Biochemist: A cysteine sits on a strand of this target, between a leucine and a tyrosine, with arginines close by. The protein is the ferrous iron transporter FeoA-like domain-containing protein of a Planctomycetota bacterium, or possibly one domain of it.

The target sequence is: MSTALQLTLESLADGEAARIVDYCGDCECANRLSEIGLRIGVNVRMVKQGCPCIVAIGEQRLCYRPHDDCTVIVELN

The starting minibinder, 89 residues long, is: EEIIARYRNRNIEIIIYAERDEGDVVKIRVLLINGDGVKEDVVRMPPEDLDEEFLRDLIRAILELYGFDASVDDNDIEFFPLKEIEEDD

Backbone model:
């Protein structure tokens, strides 16, 4: 079975890559995440898991603190 | 670009700079300095998340990322006035 598994971005292990597919939570928080580069359709790679976590998007790195108000949903691969 | 934190322990130094970037984002430049050389990382983050607790946790994450001892003591960190970057524009 090759169904894509959905996880929270913060649960990716160091080095894992995934694609952003959704947000869960407050839409204002989702807009803020989108402004810093965490947009639906974007491929991310976990650089350092934690709170805050460091993720890579292309040649950029983002540092963000996982928040109760909004969760980023990703699919592995 | 303003220095906002400096961590020093043994022969390791981490200097953190910040500046306001486009799109209501803060650009953070991190320099890790040790006897072998200098490593630089640039990350972006929401300005509302930037406080001393965040900086302490960031320093720990950087140390872990490069394989150094991440036992961070508050006495090893010097914080600079964060208010200067919050008052931009």
């Amino acid at each position: 079975m090759s169904t894509a598994l959905q996880l929270t971005l913060e649960s990716l292990a160091d080095g894992e890559a995934a694609r952003i597919v959704d947000y869960c939570g407050d839409c204002e928080c989702a807009n803020r995440l989108s402004e810093i580069g965490l947009r639906i359709g974007v491929n991310v790679r976990m650089v350092k898991q934690g709170c805050p976590c460091i993720v890579a998007i292309g040649e950029q790195r983002l540092c963000y603190r996982p928040h109760d108000d909004c969760t980023v949903i990703v699919e592995l691969n | 670009e303003e220095i906002i934190a400096r961590y020093r322990n043994r022969n390791i130094e981490i200097i953190i700079y910040a500046e306001r970037d486009e799109g209501d984002v803060v650009k953070i430049r991190v320099l890790l300095i040790n006897g072998d050389g200098v490593k630089e990382d640039v990350v972006r983050m929401p300005p509302e998340d930037l406080d001393e607790e965040f900086l302490r946790d960031l320093i720990r994450a950087i140390l872990e990322l490069y394989g150094f001892d991440a036992s961070v003591d508050d006495n090893d960190i010097e914080f600079f006035p964060l208010k200067e970057i919050e008052e931009d524009d």

How do they meet?

Structural biologist: Every structure and outcome here is computed, and none rests on a binding measurement. That cysteine is target C63. The binder's fourth strand pairs with it and with target R61 through backbone hydrogen bonds. The binder's first helix lies against target V47, K48 and P52, while its loops reach target R32, I36 and R65.

Biochemist: Each round changes the binder and is compared with the running best, initially the starting design. What does D49R/L65G do?

Structural biologist: Loop residue D49 grazes target R65, and helix residue L65 rests on target V47. The predicted loss is large, and the variant has no reliable pose. Arginine may repel target R65, while glycine removes a hydrophobic side chain and tends to weaken a helix. Either could be responsible.

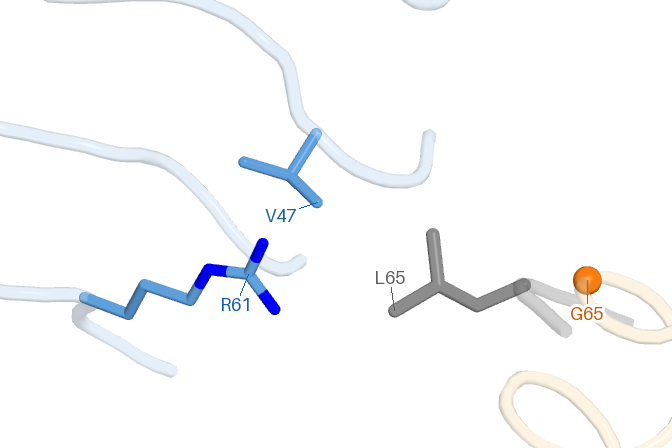
L65G near target V47 and R61, with the variant laid onto the earlier pose; the old side chain is gray, the new one orange and target residues blue. Here and below, any dashes link polar atoms that lie close in one sampled model; the text goes by what most predictions agree on, which may be fewer bonds.

Biochemist: And P47E/L58Q?

Structural biologist: Loop residue P47 brushes target R32; helix residue L58 lightly meets target P52, I54 and C63. The variant ranks lower, with an uncertain pose. A polar glutamine may suit that nonpolar patch poorly, or the loop may miss proline's rigidity.

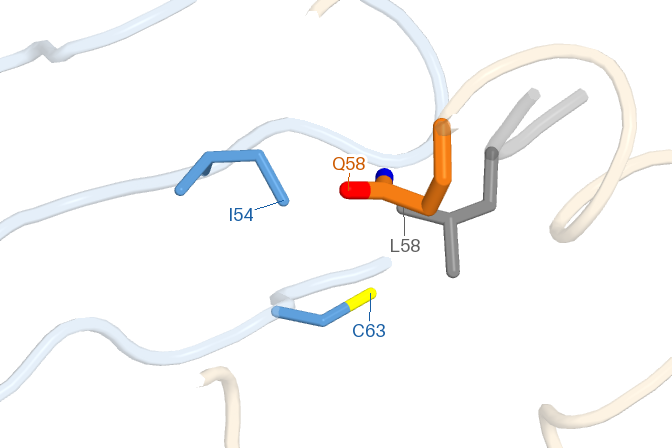
L58Q with target I54 and C63.

Biochemist: What about R44W/A61E?

Structural biologist: R44 makes the strand-pairing bonds and leans on target L62, while A61, on the helix, skims target K48. Predicted affinity is about the same. W44 keeps the backbone bonds, which need no particular side chain. E61 forms a salt bridge with target K48 and a hydrogen bond to the backbone of target C51, perhaps offset by lost packing against target L62 and V47.

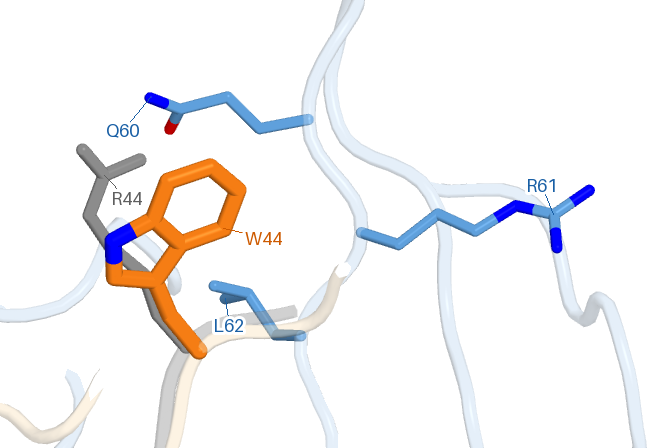
R44W beside target Q60, R61 and L62.

Biochemist: How does D24Q/A61G fare?

Structural biologist: Loop residue D24 has a salt bridge and a backbone hydrogen bond with target R32; A61 is just within reach of target K48. The ranking holds level. Q24 has no lasting contact, and G61 still grazes the lysine. The salt bridge looks dispensable, though new contacts from binder P46 and F54 to target Y64 may compensate.

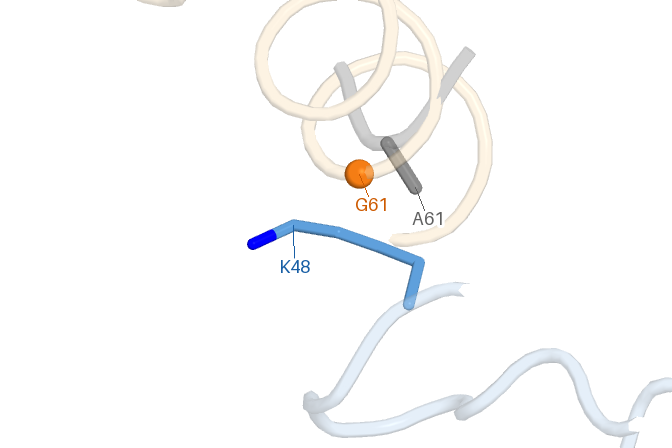
A61G near target K48.

Biochemist: Take G23E/V43A.

Structural biologist: G23, in a loop, brushes target E35, and strand residue V43 lies against target R61, L62 and C63. This is a predicted gain, and the pair enters the running best. A43 retains R61 and L62, while E23 has no stable contact. Binder D24 now rests on target E35, but both it and binder E22 bring like charges near that glutamate. The contacts don't readily explain the gain.

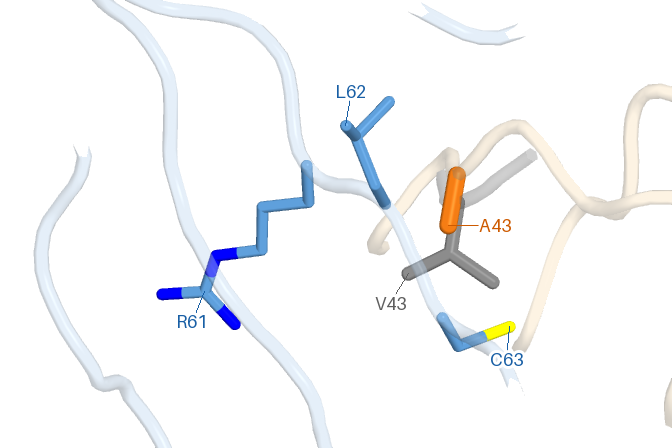
V43A against target R61, L62 and C63.

Biochemist: What happens with V25H/R44E/L58F?

Structural biologist: V25, on the third strand, sits against target E35 and I36. R44 contacts target Q60 and L62 alongside its backbone bonds, and L58 covers target P52. The modelled interface deteriorates sharply. H25 loses contact, F58 shifts to target I54 and C63, and E44 hydrogen-bonds to target Q60 but no longer pairs with the strand. That lost pairing is a plausible cause, though the substitutions can't be separated.

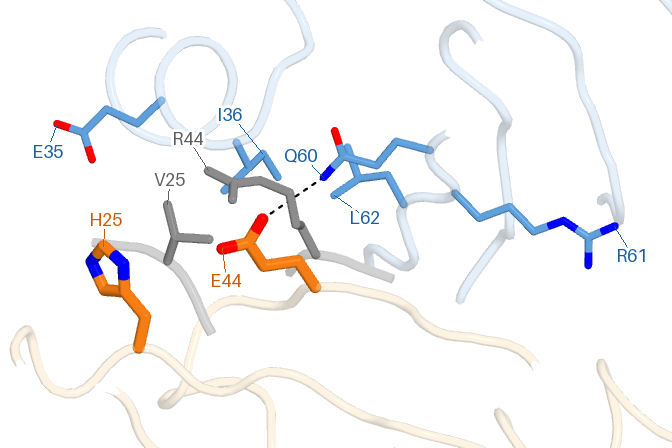
R44E and V25H with target E35, I36, Q60, R61 and L62.

Biochemist: And V25A/E48L?

Structural biologist: V25 contacts target E35 and I36, and loop residue E48 lies along target R32 in a salt bridge. Predicted affinity is lower. A25 hardly reaches I36, and L48 keeps the packing but cannot pair charges. Both reduced hydrophobic cover and the missing bridge could contribute.

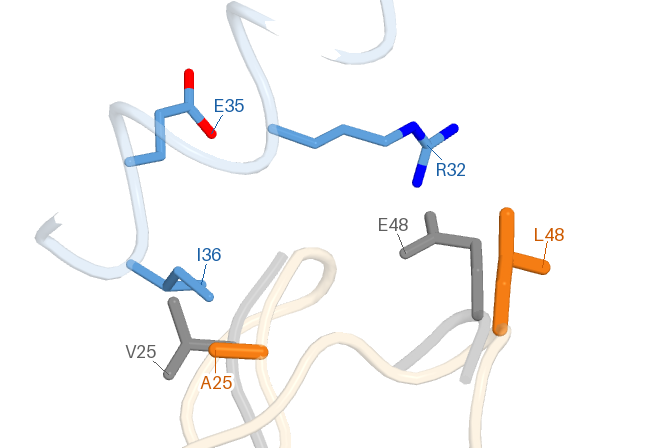
V25A and E48L near target R32, E35 and I36.

Biochemist: How about M45L/E53R?

Structural biologist: Strand residue M45 rests on target C63, and helix residue E53 skims target R65. The variant ranks much lower. L45 only grazes target I36 and C63, and binder D49 loses a hydrogen bond to the backbone of target R65. Flexible methionine may fit the cysteine better than a branched side chain, and R53 puts a positive charge near an arginine.

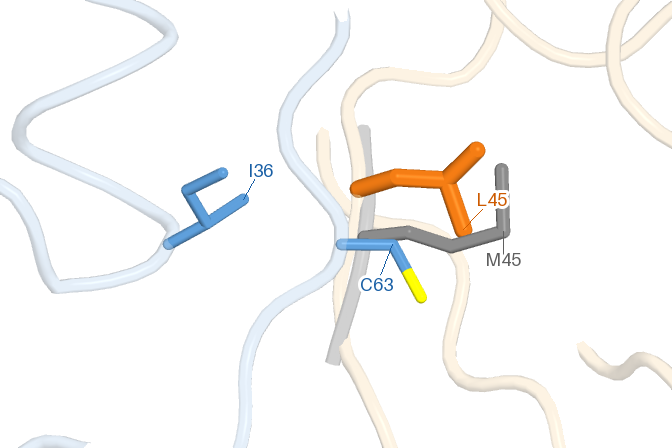
M45L with target I36 and C63.

Biochemist: What comes of R44Q/F54Y?

Structural biologist: R44 pairs with target R61 and C63, while F54, on the helix, nestles among target P52, C63, Y64 and R65. A large predicted loss follows. Q44 meets target I36 and keeps its backbone bond only to C63; Y54 retains just P52 and R65. The added hydroxyl may not fit there, and the strand pairing appears to slip.

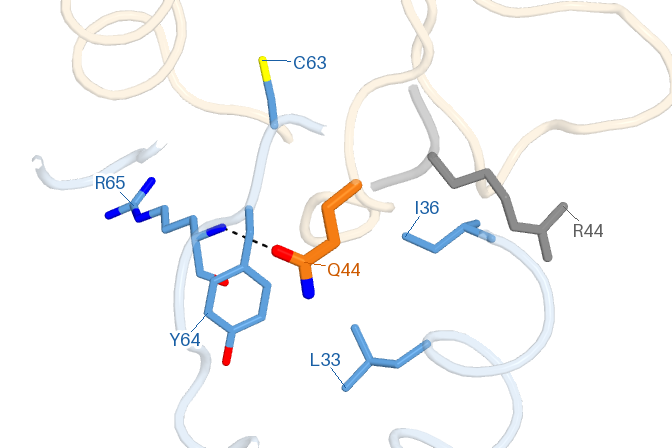
R44Q with target L33, I36, C63, Y64 and R65, the old binder laid onto the new pose.

Biochemist: What of V26I/R44L/E53R?

Structural biologist: Strand residue V26 has no regular target contact, R44 holds the strand pairing, and E53 brushes target R65. Predicted affinity is far lower. I26 and R53 make no lasting contacts, and L44 touches target C63 without the backbone bonds. E53R has now appeared in two large losses, which makes it suspect without isolating it.

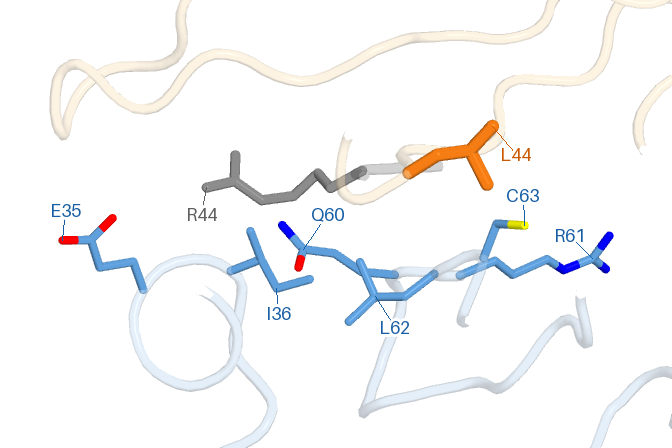
R44L among target E35, I36, Q60, R61, L62 and C63.

Biochemist: And D24A/E64M?

Structural biologist: D24 lies against target E35 despite their like charges, and helix residue E64 forms a salt bridge with target K48. The modelled interface is essentially unchanged. A24 and M64 still touch the same partners. Removing a repulsion may balance losing an attraction, or neither charge may matter much.

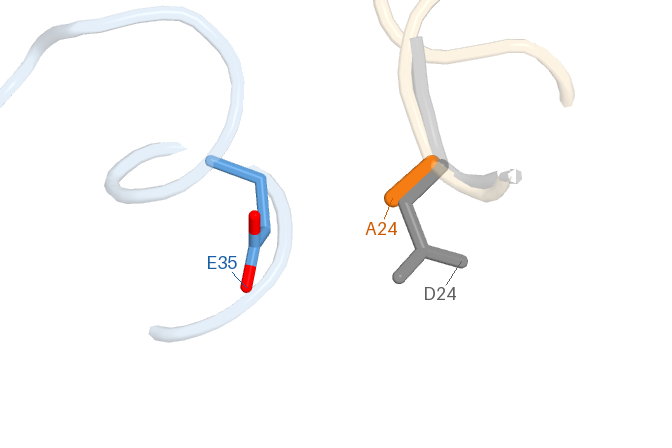
D24A beside target E35.

Biochemist: Where does V25A/R44G land?

Structural biologist: V25 covers target E35 and I36, and the R44 side chain contacts target Q60 and L62. It ranks lower. G44 preserves the backbone bonds but offers no side chain, A25 only brushes I36, and binder M45 leaves target C63. Strand pairing apparently needs packing around it.

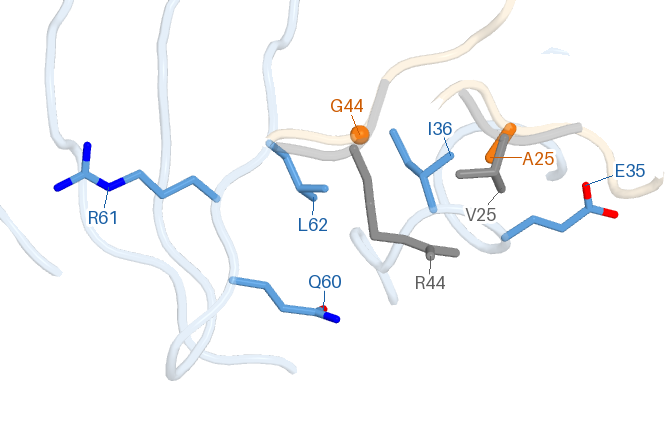
R44G and V25A with target E35, I36, Q60, R61 and L62.

Biochemist: What does V42T/A43L do?

Structural biologist: Both lie on the pairing strand, V42 grazing target R61 and A43 touching target R61 and L62. The modelled interface improves, and both substitutions join the running best. T42 remains marginal, while L43 contacts R61 and reaches target C63. Leucine may fill the space beside the cysteine, but alanine also came with a gain here, so size alone is no explanation.

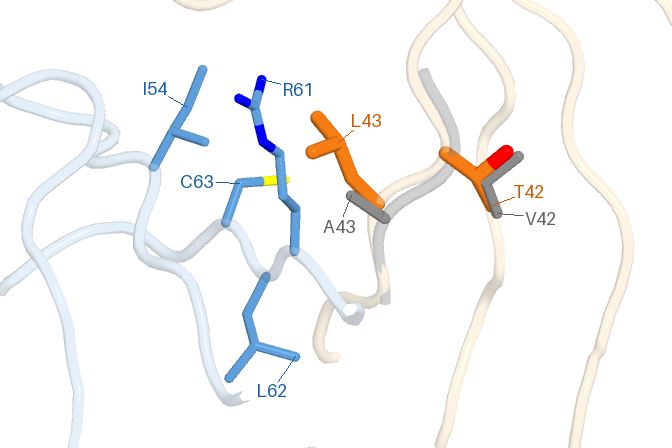
A43L and V42T near target I54, R61, L62 and C63.

Biochemist: And D49F/F54Y?

Structural biologist: D49 hydrogen-bonds to the backbone of target R65, and F54 sits among target P52, C63, Y64 and R65. The predicted loss is severe, with no dependable pose. A phenylalanine side chain cannot make that hydrogen bond, and tyrosine again may fit poorly. Both positions have figured in large losses before, always alongside another change.

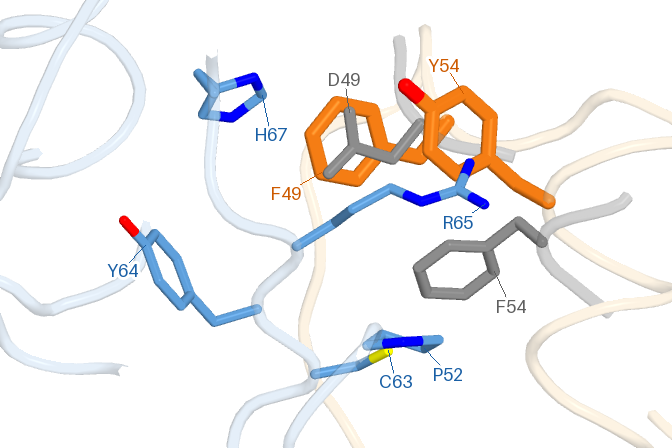
F54Y and D49F with target P52, C63, Y64, R65 and H67.

Biochemist: How does P46I/E48L compare?

Structural biologist: Loop residue P46 contacts target I36 and Y64, and E48 lies along target R32. Predicted affinity is lower. L48 stays on R32, while I46 meets target R32, L33 and I36 but leaves Y64. Binder F54 loses Y64 too, and D49 loses its hydrogen bond. Proline may shape the loop so that its neighbours sit properly, though E48L also accompanied an earlier loss.

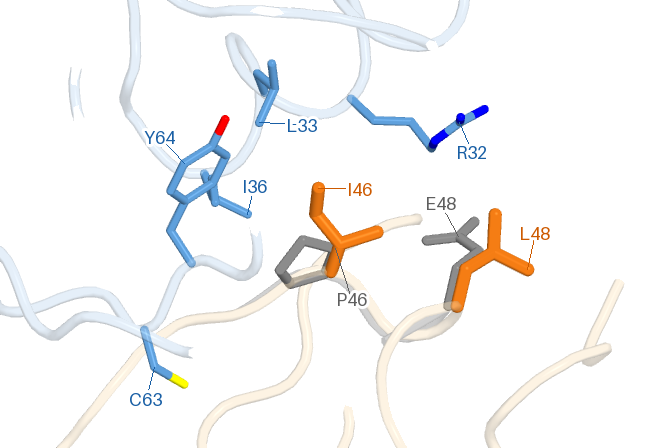
P46I and E48L near target R32, L33, I36, C63 and Y64.

Biochemist: What about E22S/R44L/A61T?

Structural biologist: E22, on the second strand, has no lasting contact. R44 pairs with the target strand and touches target L62, and A61 skims target K48 and P52. The variant ranks higher and becomes the running best. S22 stays clear, and L44 contacts target Q60, this time keeping the backbone bonds. T61 rests against target K48 and I54 and hydrogen-bonds to the backbone of target P52. Binder L43 also reaches target I54, and L58 reaches target C63. Threonine's methyl and hydroxyl plausibly suit this mixed surface, although its share isn't isolated. R44L earlier accompanied a large loss, so context seems to matter.

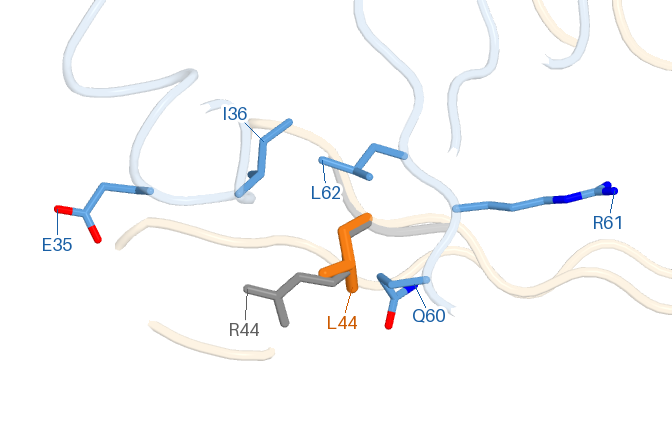
R44L with target E35, I36, Q60, R61 and L62.

Biochemist: And T42W/L44Y/T61Y?

Structural biologist: T42 brushes target Q60 and R61, L44 holds the strand pairing, and T61 fits against target K48, P52 and I54. The variant ranks far lower and cannot be placed with confidence. The aromatic rings may crowd the interface. Tryptophan was tolerated at binder position 44, so bulk at 42 or 61 is the likelier problem.

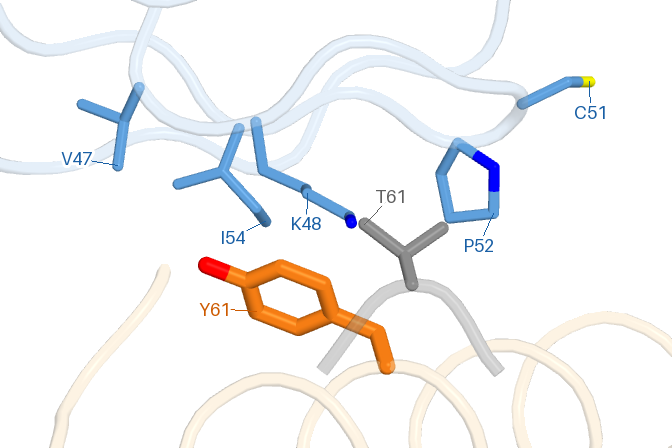
T61Y with target V47, K48, C51, P52 and I54.

Biochemist: What happens with L58Q/T61A?

Structural biologist: L58 covers target P52 and C63; T61 contacts target K48 and I54 and bonds to the P52 backbone. The modelled interface deteriorates greatly. Both new residues only graze the target, and the hydrogen bond disappears. Binder E64 regains its salt bridge with target K48, evidently too little to replace the helix's close fit.

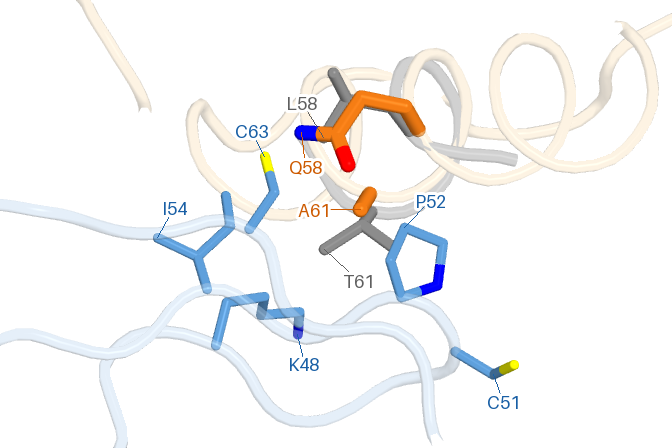
T61A and L58Q near target K48, C51, P52, I54 and C63.

Biochemist: And M45V/P46L?

Structural biologist: M45 lies against target C63, and P46 against target I36. The result is a predicted loss. V45 keeps C63 and L46 adds target R32 to I36, but binder F54 loses target Y64 and binder D41 loses its packing with target R61. As with isoleucine, replacing the proline may unsettle other contacts, though the valine could share the cost.

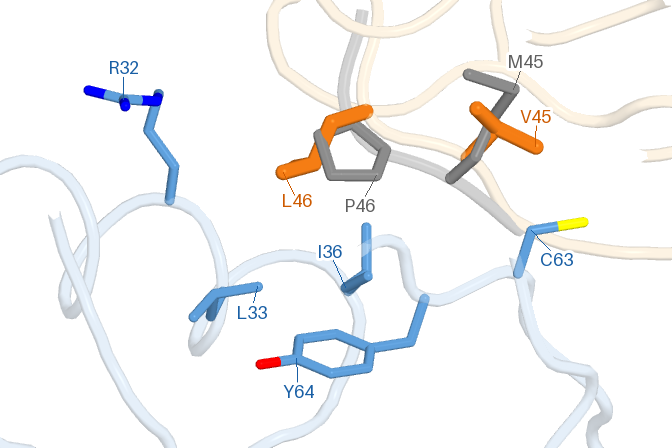
P46L and M45V with target R32, L33, I36, C63 and Y64.

Biochemist: Which design is best overall?

Structural biologist: The one carrying E22S/G23E/V42T/V43L/R44L/A61T. It ranks far higher than the start, and its interface is predicted with confidence.

Its sequence is: EEIIARYRNRNIEIIIYAERDSEDVVKIRVLLINGDGVKEDTLLMPPEDLDEEFLRDLIRTILELYGFDASVDDNDIEFFPLKEIEEDD

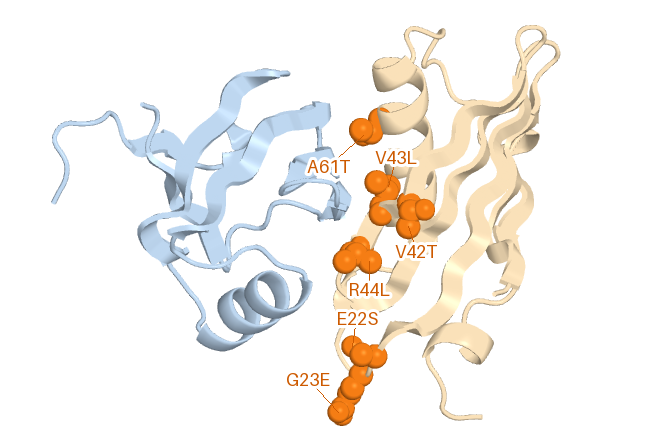
The final complex, with the target pale blue, the binder pale orange and side chains that differ from the start as orange spheres.

Biochemist: So what does this target want from a binder?

Structural biologist: The predictions favor backbone pairing from binder position 44 to target R61 and C63, with nonpolar side chains gathered around that cysteine: binder L43, M45, F54 and L58. At binder position 61 they favor a small side chain, with threonine able to touch target I54 and bond to the P52 backbone. They also favor keeping binder V25 and P46 over target I36, and L65 over target V47.

Acidic binder residues complement the target's arginines, with D41 at R61, E48 at R32 and D57 at R65, whereas the charges at binder positions 24 and 64 seem optional. Since every substitution came with others, the cautions are inferences: avoid disrupting the strand pairing or the proline loop, replacing binder D49, or placing arginine at binder position 53, tyrosine at 54, glutamine at 58 or large rings at 42 and 61.